Interviewer: The starting design is a 70-residue minibinder against a DUF503 domain-containing protein from Clostridia.

The target sequence is: MNWRYATLRSRTDDSMHVLVIEIALHLPWSTSLKDKRKVRYGLIDRLTRRHRISVKEVDCQDAQQTLRLGIAGVVLTEAGAHELEQSILKTIEENCDGEIREWNVEII

The binder sequence is: SAAKYLDHEMSLTFIAVFEAALKAFKGGDEKKAERILKEAADKKEEPKRRVFQMLSRRLMKRFRRRKAAQ

How does the binder sit?

Designer: Its first and third helices lie across the target's strands. From helix 1, Phe14, Ile15 and Phe18 cover a patch that includes the target's Val20, Gly70 and Ala72. Helix 3 brings leucines and arginines to the target's Met16, Val18, Glu106 and Ile108. All structures and outcomes here are computed predictions, not measurements.

Interviewer: The binder's Leu12, in helix 1, rests against the target's Lys56. What does L12R do?

Designer: It is predicted to be very harmful. The arginine hydrogen-bonds to the backbone of the target's Val55, but puts its positive charge near Lys56. Repulsion probably outweighs the new bond.

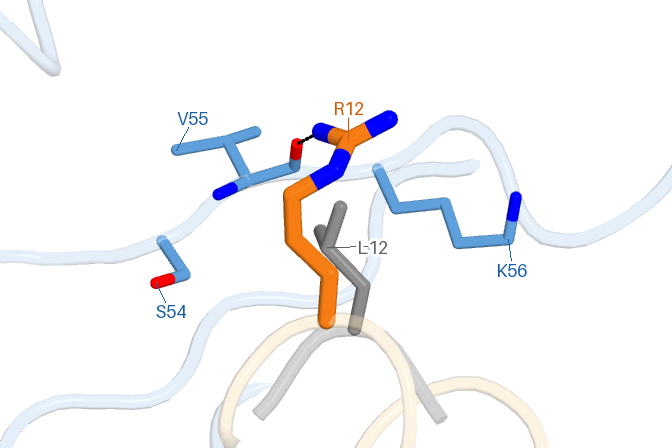
L12R, with the old side chain in gray, the new one in orange and the target's Ser54, Val55 and Lys56 in blue. In every panel, a dashed line is a polar contact in that particular model; the description keeps to bonds found in a majority of the models.

Interviewer: In helix 3, Leu55 touches the target's Met16 and Val18. How does L55Y fare?

Designer: It scores far below the parent sequence, our best design so far. No reliable pose emerges, so I can only suggest that tyrosine is too bulky for this spot.

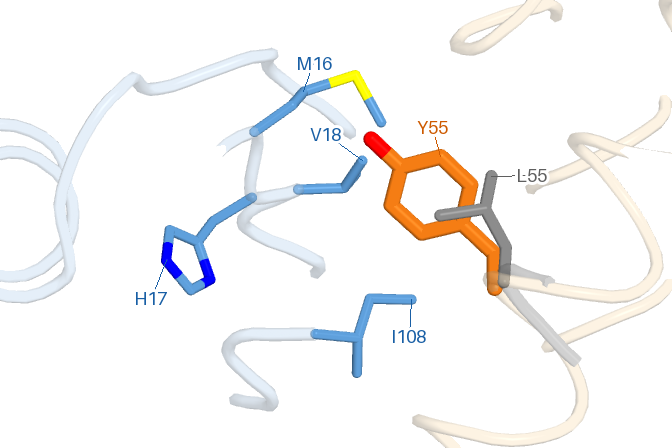
L55Y overlaid on the parent's pose, with the target's Met16, His17, Val18 and Ile108.

Interviewer: Lys26 in helix 1 just grazes the target's Asn104. What about K26Q?

Designer: It is predicted to be harmless, with no gain, so lysine stays. The glutamine finds no lasting contact, which suggests little depends on this position.

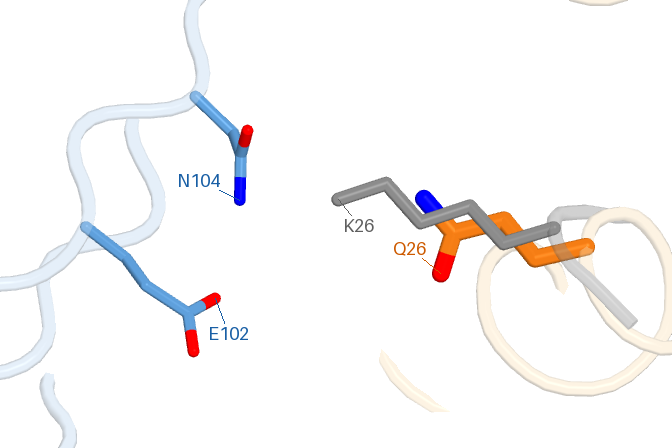
K26Q near the target's Glu102 and Asn104.

Interviewer: Suppose the binder's Leu55, on the target's Met16 and Val18, becomes proline: L55P?

Designer: That design is expected to be a much weaker binder, and its placement is uncertain. Proline lacks the backbone hydrogen-bond donor a helix uses, so it may distort helix 3 as well as giving up leucine's packing.

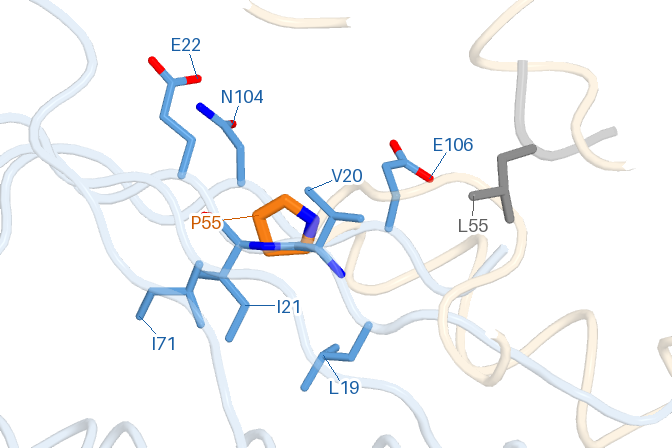
L55P overlaid on the parent's pose, with target residues including Val20, Glu22 and Glu106.

Interviewer: Ile15 in helix 1 contacts the target's Ser54, Lys56, Gly70, Ile71 and Ala72. What happens with I15H?

Designer: The design scores far below the parent sequence and has no dependable pose. The target's small glycine and alanine probably leave a shallow hollow that suits isoleucine better than a polar ring.

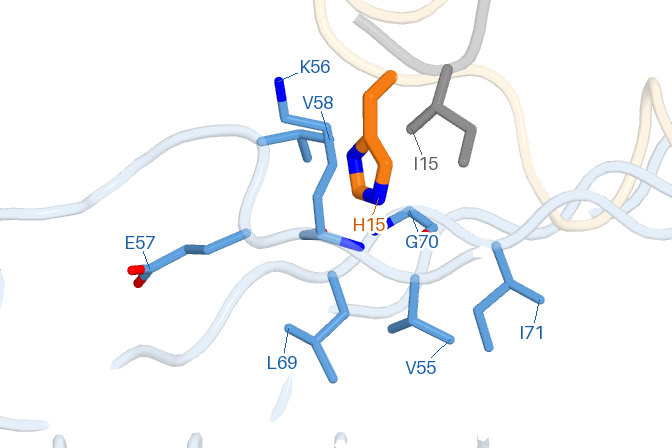
I15H overlaid on the parent's pose, with target residues including Lys56, Gly70 and Ile71.

Interviewer: And L12N, replacing the binder leucine that leans on the target's Lys56?

Designer: It is predicted to be harmful. Asparagine only brushes the target's Ser54 and Lys56. Together with the arginine result, this suggests the position prefers a nonpolar side chain that can lie along the lysine's carbon chain.

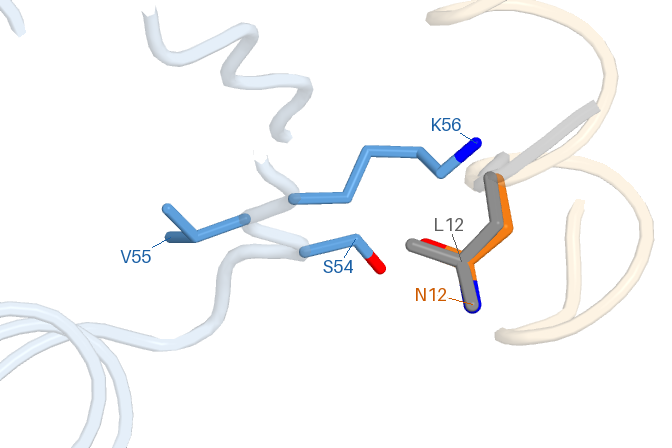
L12N beside the target's Ser54, Val55 and Lys56.

Interviewer: Phe18 in helix 1 lies against the target's Val20 and Glu106. What does F18I give?

Designer: A design expected to be a weaker binder. Isoleucine keeps Val20 but misses Glu106, and the binder's Leu12 comes off the target's Lys56. The smaller side chain seems unable to cover what the ring does.

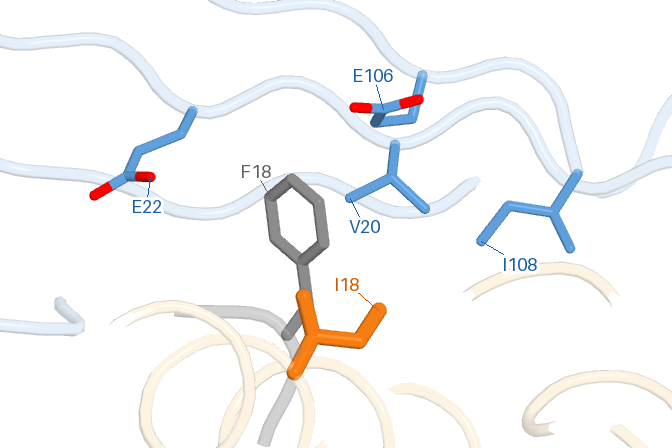
F18I with the target's Val20, Glu22, Glu106 and Ile108.

Interviewer: Ala16, also in helix 1, hardly reaches the target's Lys56. How does A16I compare?

Designer: It scores above the parent sequence and is carried forward. Ile16 now presses against Lys56, while the binder's Ile15 gives up that contact. The larger nonpolar side chain likely covers the lysine's carbon chain better than alanine can.

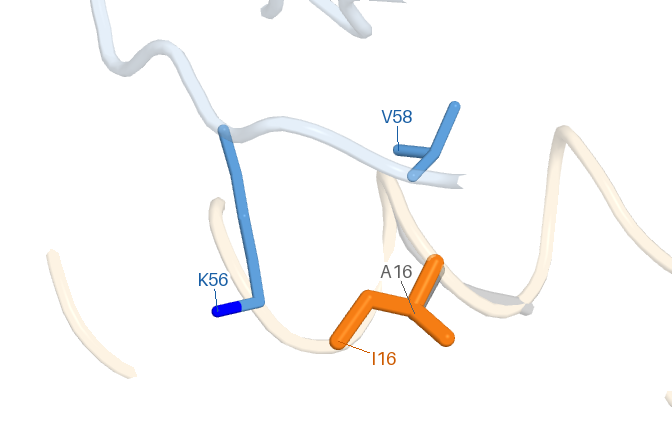
A16I beside the target's Lys56 and Val58.

Interviewer: In this new parent sequence, the binder's Phe18 touches the target's Val20, Glu22 and Glu106. What about F18L?

Designer: That is predicted to be very harmful. Leucine retains only Val20. Other contacts shift too: the binder's Leu22 and Leu55 lose the target's Asn104 and Ile108, respectively, although its Arg62 picks up the target's Ile107. With both aliphatic replacements falling short, the ring's breadth appears to matter.

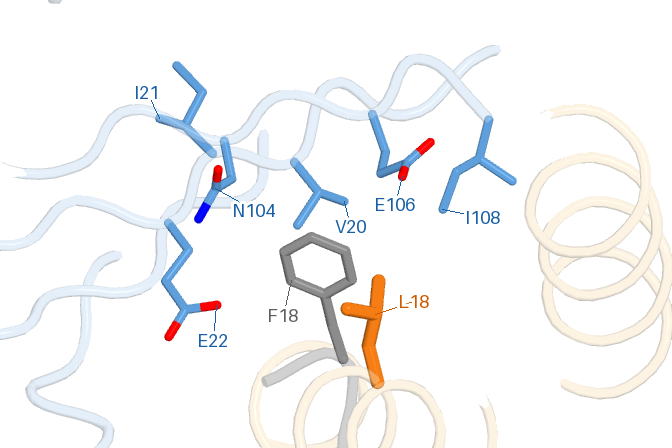
F18L among target residues including Val20, Glu22 and Glu106.

Interviewer: Arg66 in helix 3 forms a salt bridge with the target's Glu106 and a hydrogen bond to its Val105 backbone. How does R66Y do?

Designer: It scores far below the parent sequence. Tyrosine still touches Glu106 and hydrogen-bonds to it, but the salt bridge and backbone bond are gone, along with some packing elsewhere. A neutral hydroxyl is apparently a poor substitute for arginine's charged group.

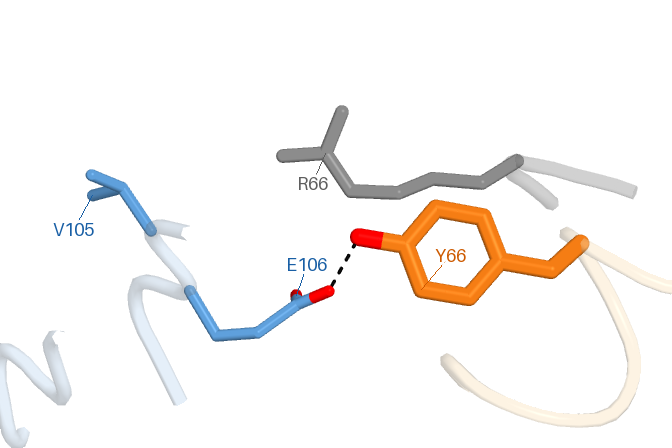
R66Y with the target's Val105 and Glu106.

Interviewer: The binder's Ile15 now sits on the target's Ser54, Gly70, Ile71 and Ala72. What comes of I15F?

Designer: The result is expected to be a much weaker binder, with no trustworthy pose to inspect. Since nonpolar phenylalanine fares poorly just as histidine does, shape is the likelier problem: there may be no room for a ring.

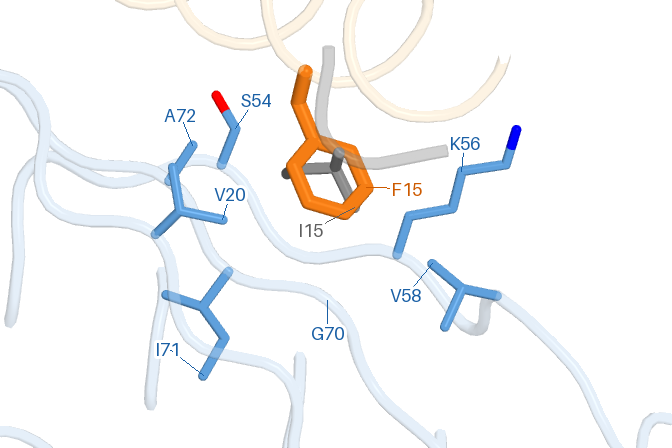
I15F with target residues including Ser54, Gly70, Ile71 and Ala72.

Interviewer: Ser11 in helix 1 makes glancing contact with the target's Ser54 and Ala72. And S11L?

Designer: This substitution is predicted to be helpful, and it joins A16I in the parent sequence. Leucine settles against the target's Ser54, Ala72 and Val74, plausibly filling space that serine leaves empty. The binder's opening loop also changes its contacts: Ala2 and Ala3 leave the target's Met16, and Leu6 trades the target's Val18 for Met16.

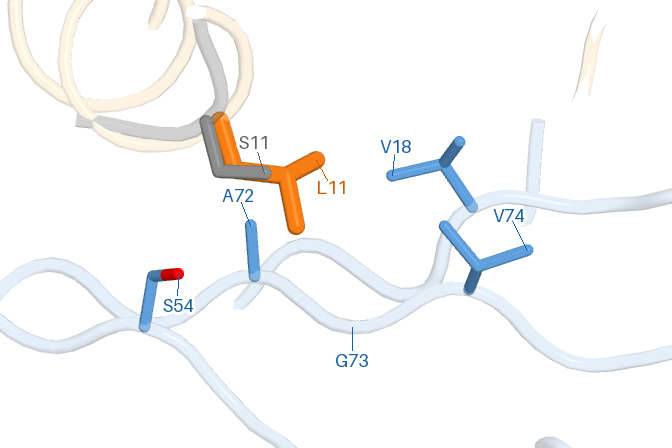
S11L with the target's Val18, Ser54, Ala72, Gly73 and Val74.

Interviewer: That loop residue, Leu6, touches the target's Met16 and Val74. What does L6M change?

Designer: The design scores about level with the parent sequence, so leucine stays. Methionine keeps both contacts, suggesting that either nonpolar side chain serves here.

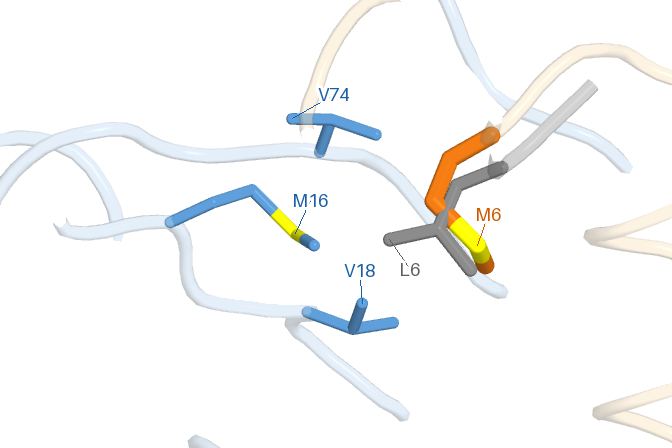
L6M beside the target's Met16, Val18 and Val74.

Interviewer: Arg58 in helix 3 hydrogen-bonds to the target's backbone at Met16 and Ile108, and rests on Ile108. What about R58M?

Designer: It is predicted to be very harmful, and the binder cannot be placed with confidence. Methionine offers a long side chain but cannot donate those hydrogen bonds, which may be what anchors this part of the helix.

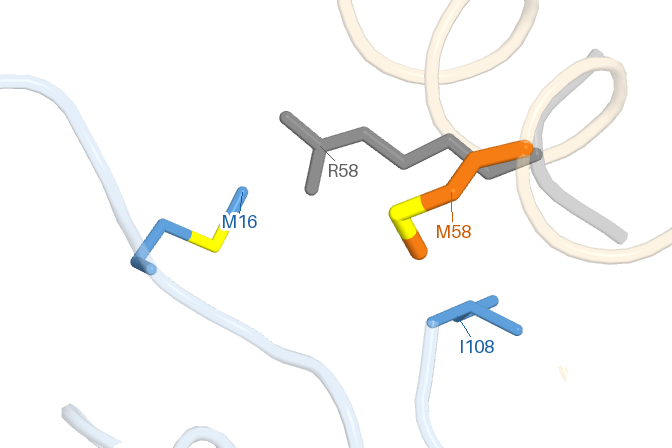
R58M overlaid on the parent's pose, with the target's Met16 and Ile108.

Interviewer: The binder's Leu55 currently contacts the target's Val18 and Ile108. How does L55I fare?

Designer: It is predicted to be harmless, though it is not kept. Isoleucine only skims those residues, and the binder's Arg66 loses its backbone bond, so the contacts don't explain the tolerance well. Unlike tyrosine or proline, isoleucine may simply preserve both the size and the helix.

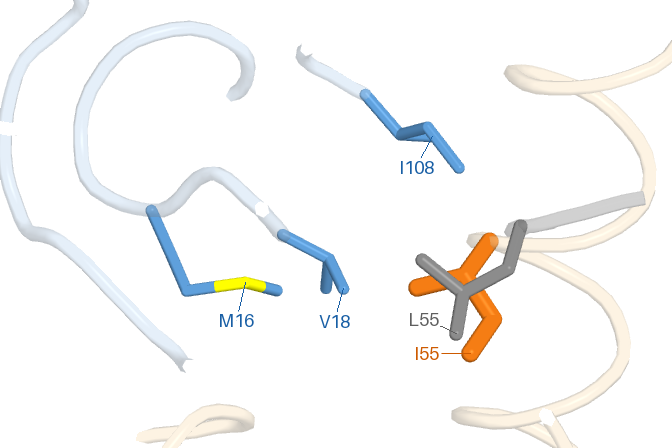
L55I with the target's Met16, Val18 and Ile108.

Interviewer: Glu19 in helix 1 touches the target's Glu22 and Val58, and lies near its Asp59. What does E19Y do?

Designer: This design is expected to be a stronger binder and becomes the parent sequence. Tyrosine lies against the target's Glu22, Val58, Asp59 and Arg68, and hydrogen-bonds to Asp59, while the binder's Phe18 loses touch with the target's Glu106. Removing a negative charge between acidic neighbors probably helps, but that effect can't be separated from the new contacts.

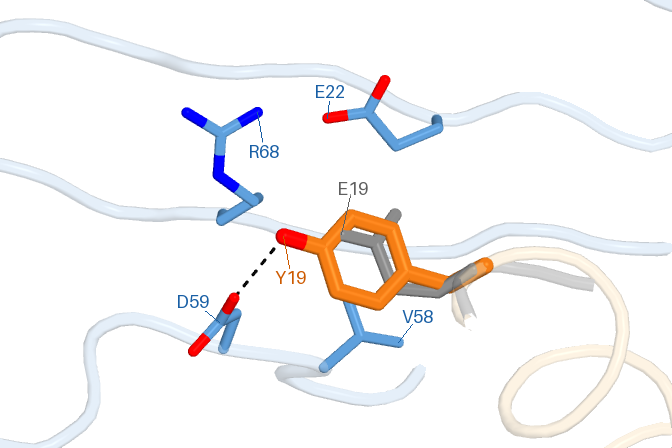
E19Y among the target's Glu22, Val58, Asp59 and Arg68.

Interviewer: Which design ranks highest overall?

Designer: The one carrying S11L/A16I/E19Y, all in helix 1. It scores far above the starting design, and its interface is predicted with confidence.

Its sequence is: SAAKYLDHEMLLTFIIVFYAALKAFKGGDEKKAERILKEAADKKEEPKRRVFQMLSRRLMKRFRRRKAAQ

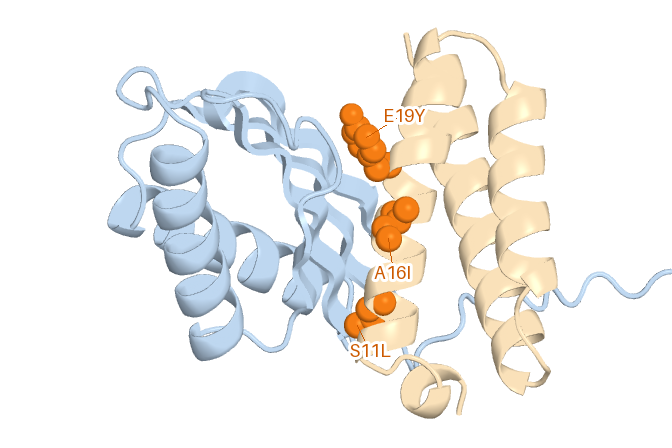
The whole final complex, with the target in pale blue, the binder in pale orange and the side chains of S11L/A16I/E19Y as orange spheres.

Interviewer: So what does this target want from a binder?

Designer: The predictions favor a closely fitted, largely nonpolar face on helix 1. That means leucine at 11 and isoleucine at 15 around the target's Ala72, aliphatic side chains at 12 and 16 against its Lys56, and phenylalanine at 18 over its Val20. At 19 they prefer tyrosine, which can pack and hydrogen-bond among acidic target residues.

On helix 3 they favor leucine or isoleucine at 55, and arginines at 58 and 66 that reach the target's backbone, with Arg66 also pairing with its Glu106. Binder positions 6 and 26 look more forgiving, though each is tested with only one substitution.

They disfavor rings at 15, a smaller aliphatic residue at 18, tyrosine or proline at 55, and the loss of either of those arginines. They also argue against a short polar residue at 12, and against charges that match their target neighbors: positive at 12 or negative at 19.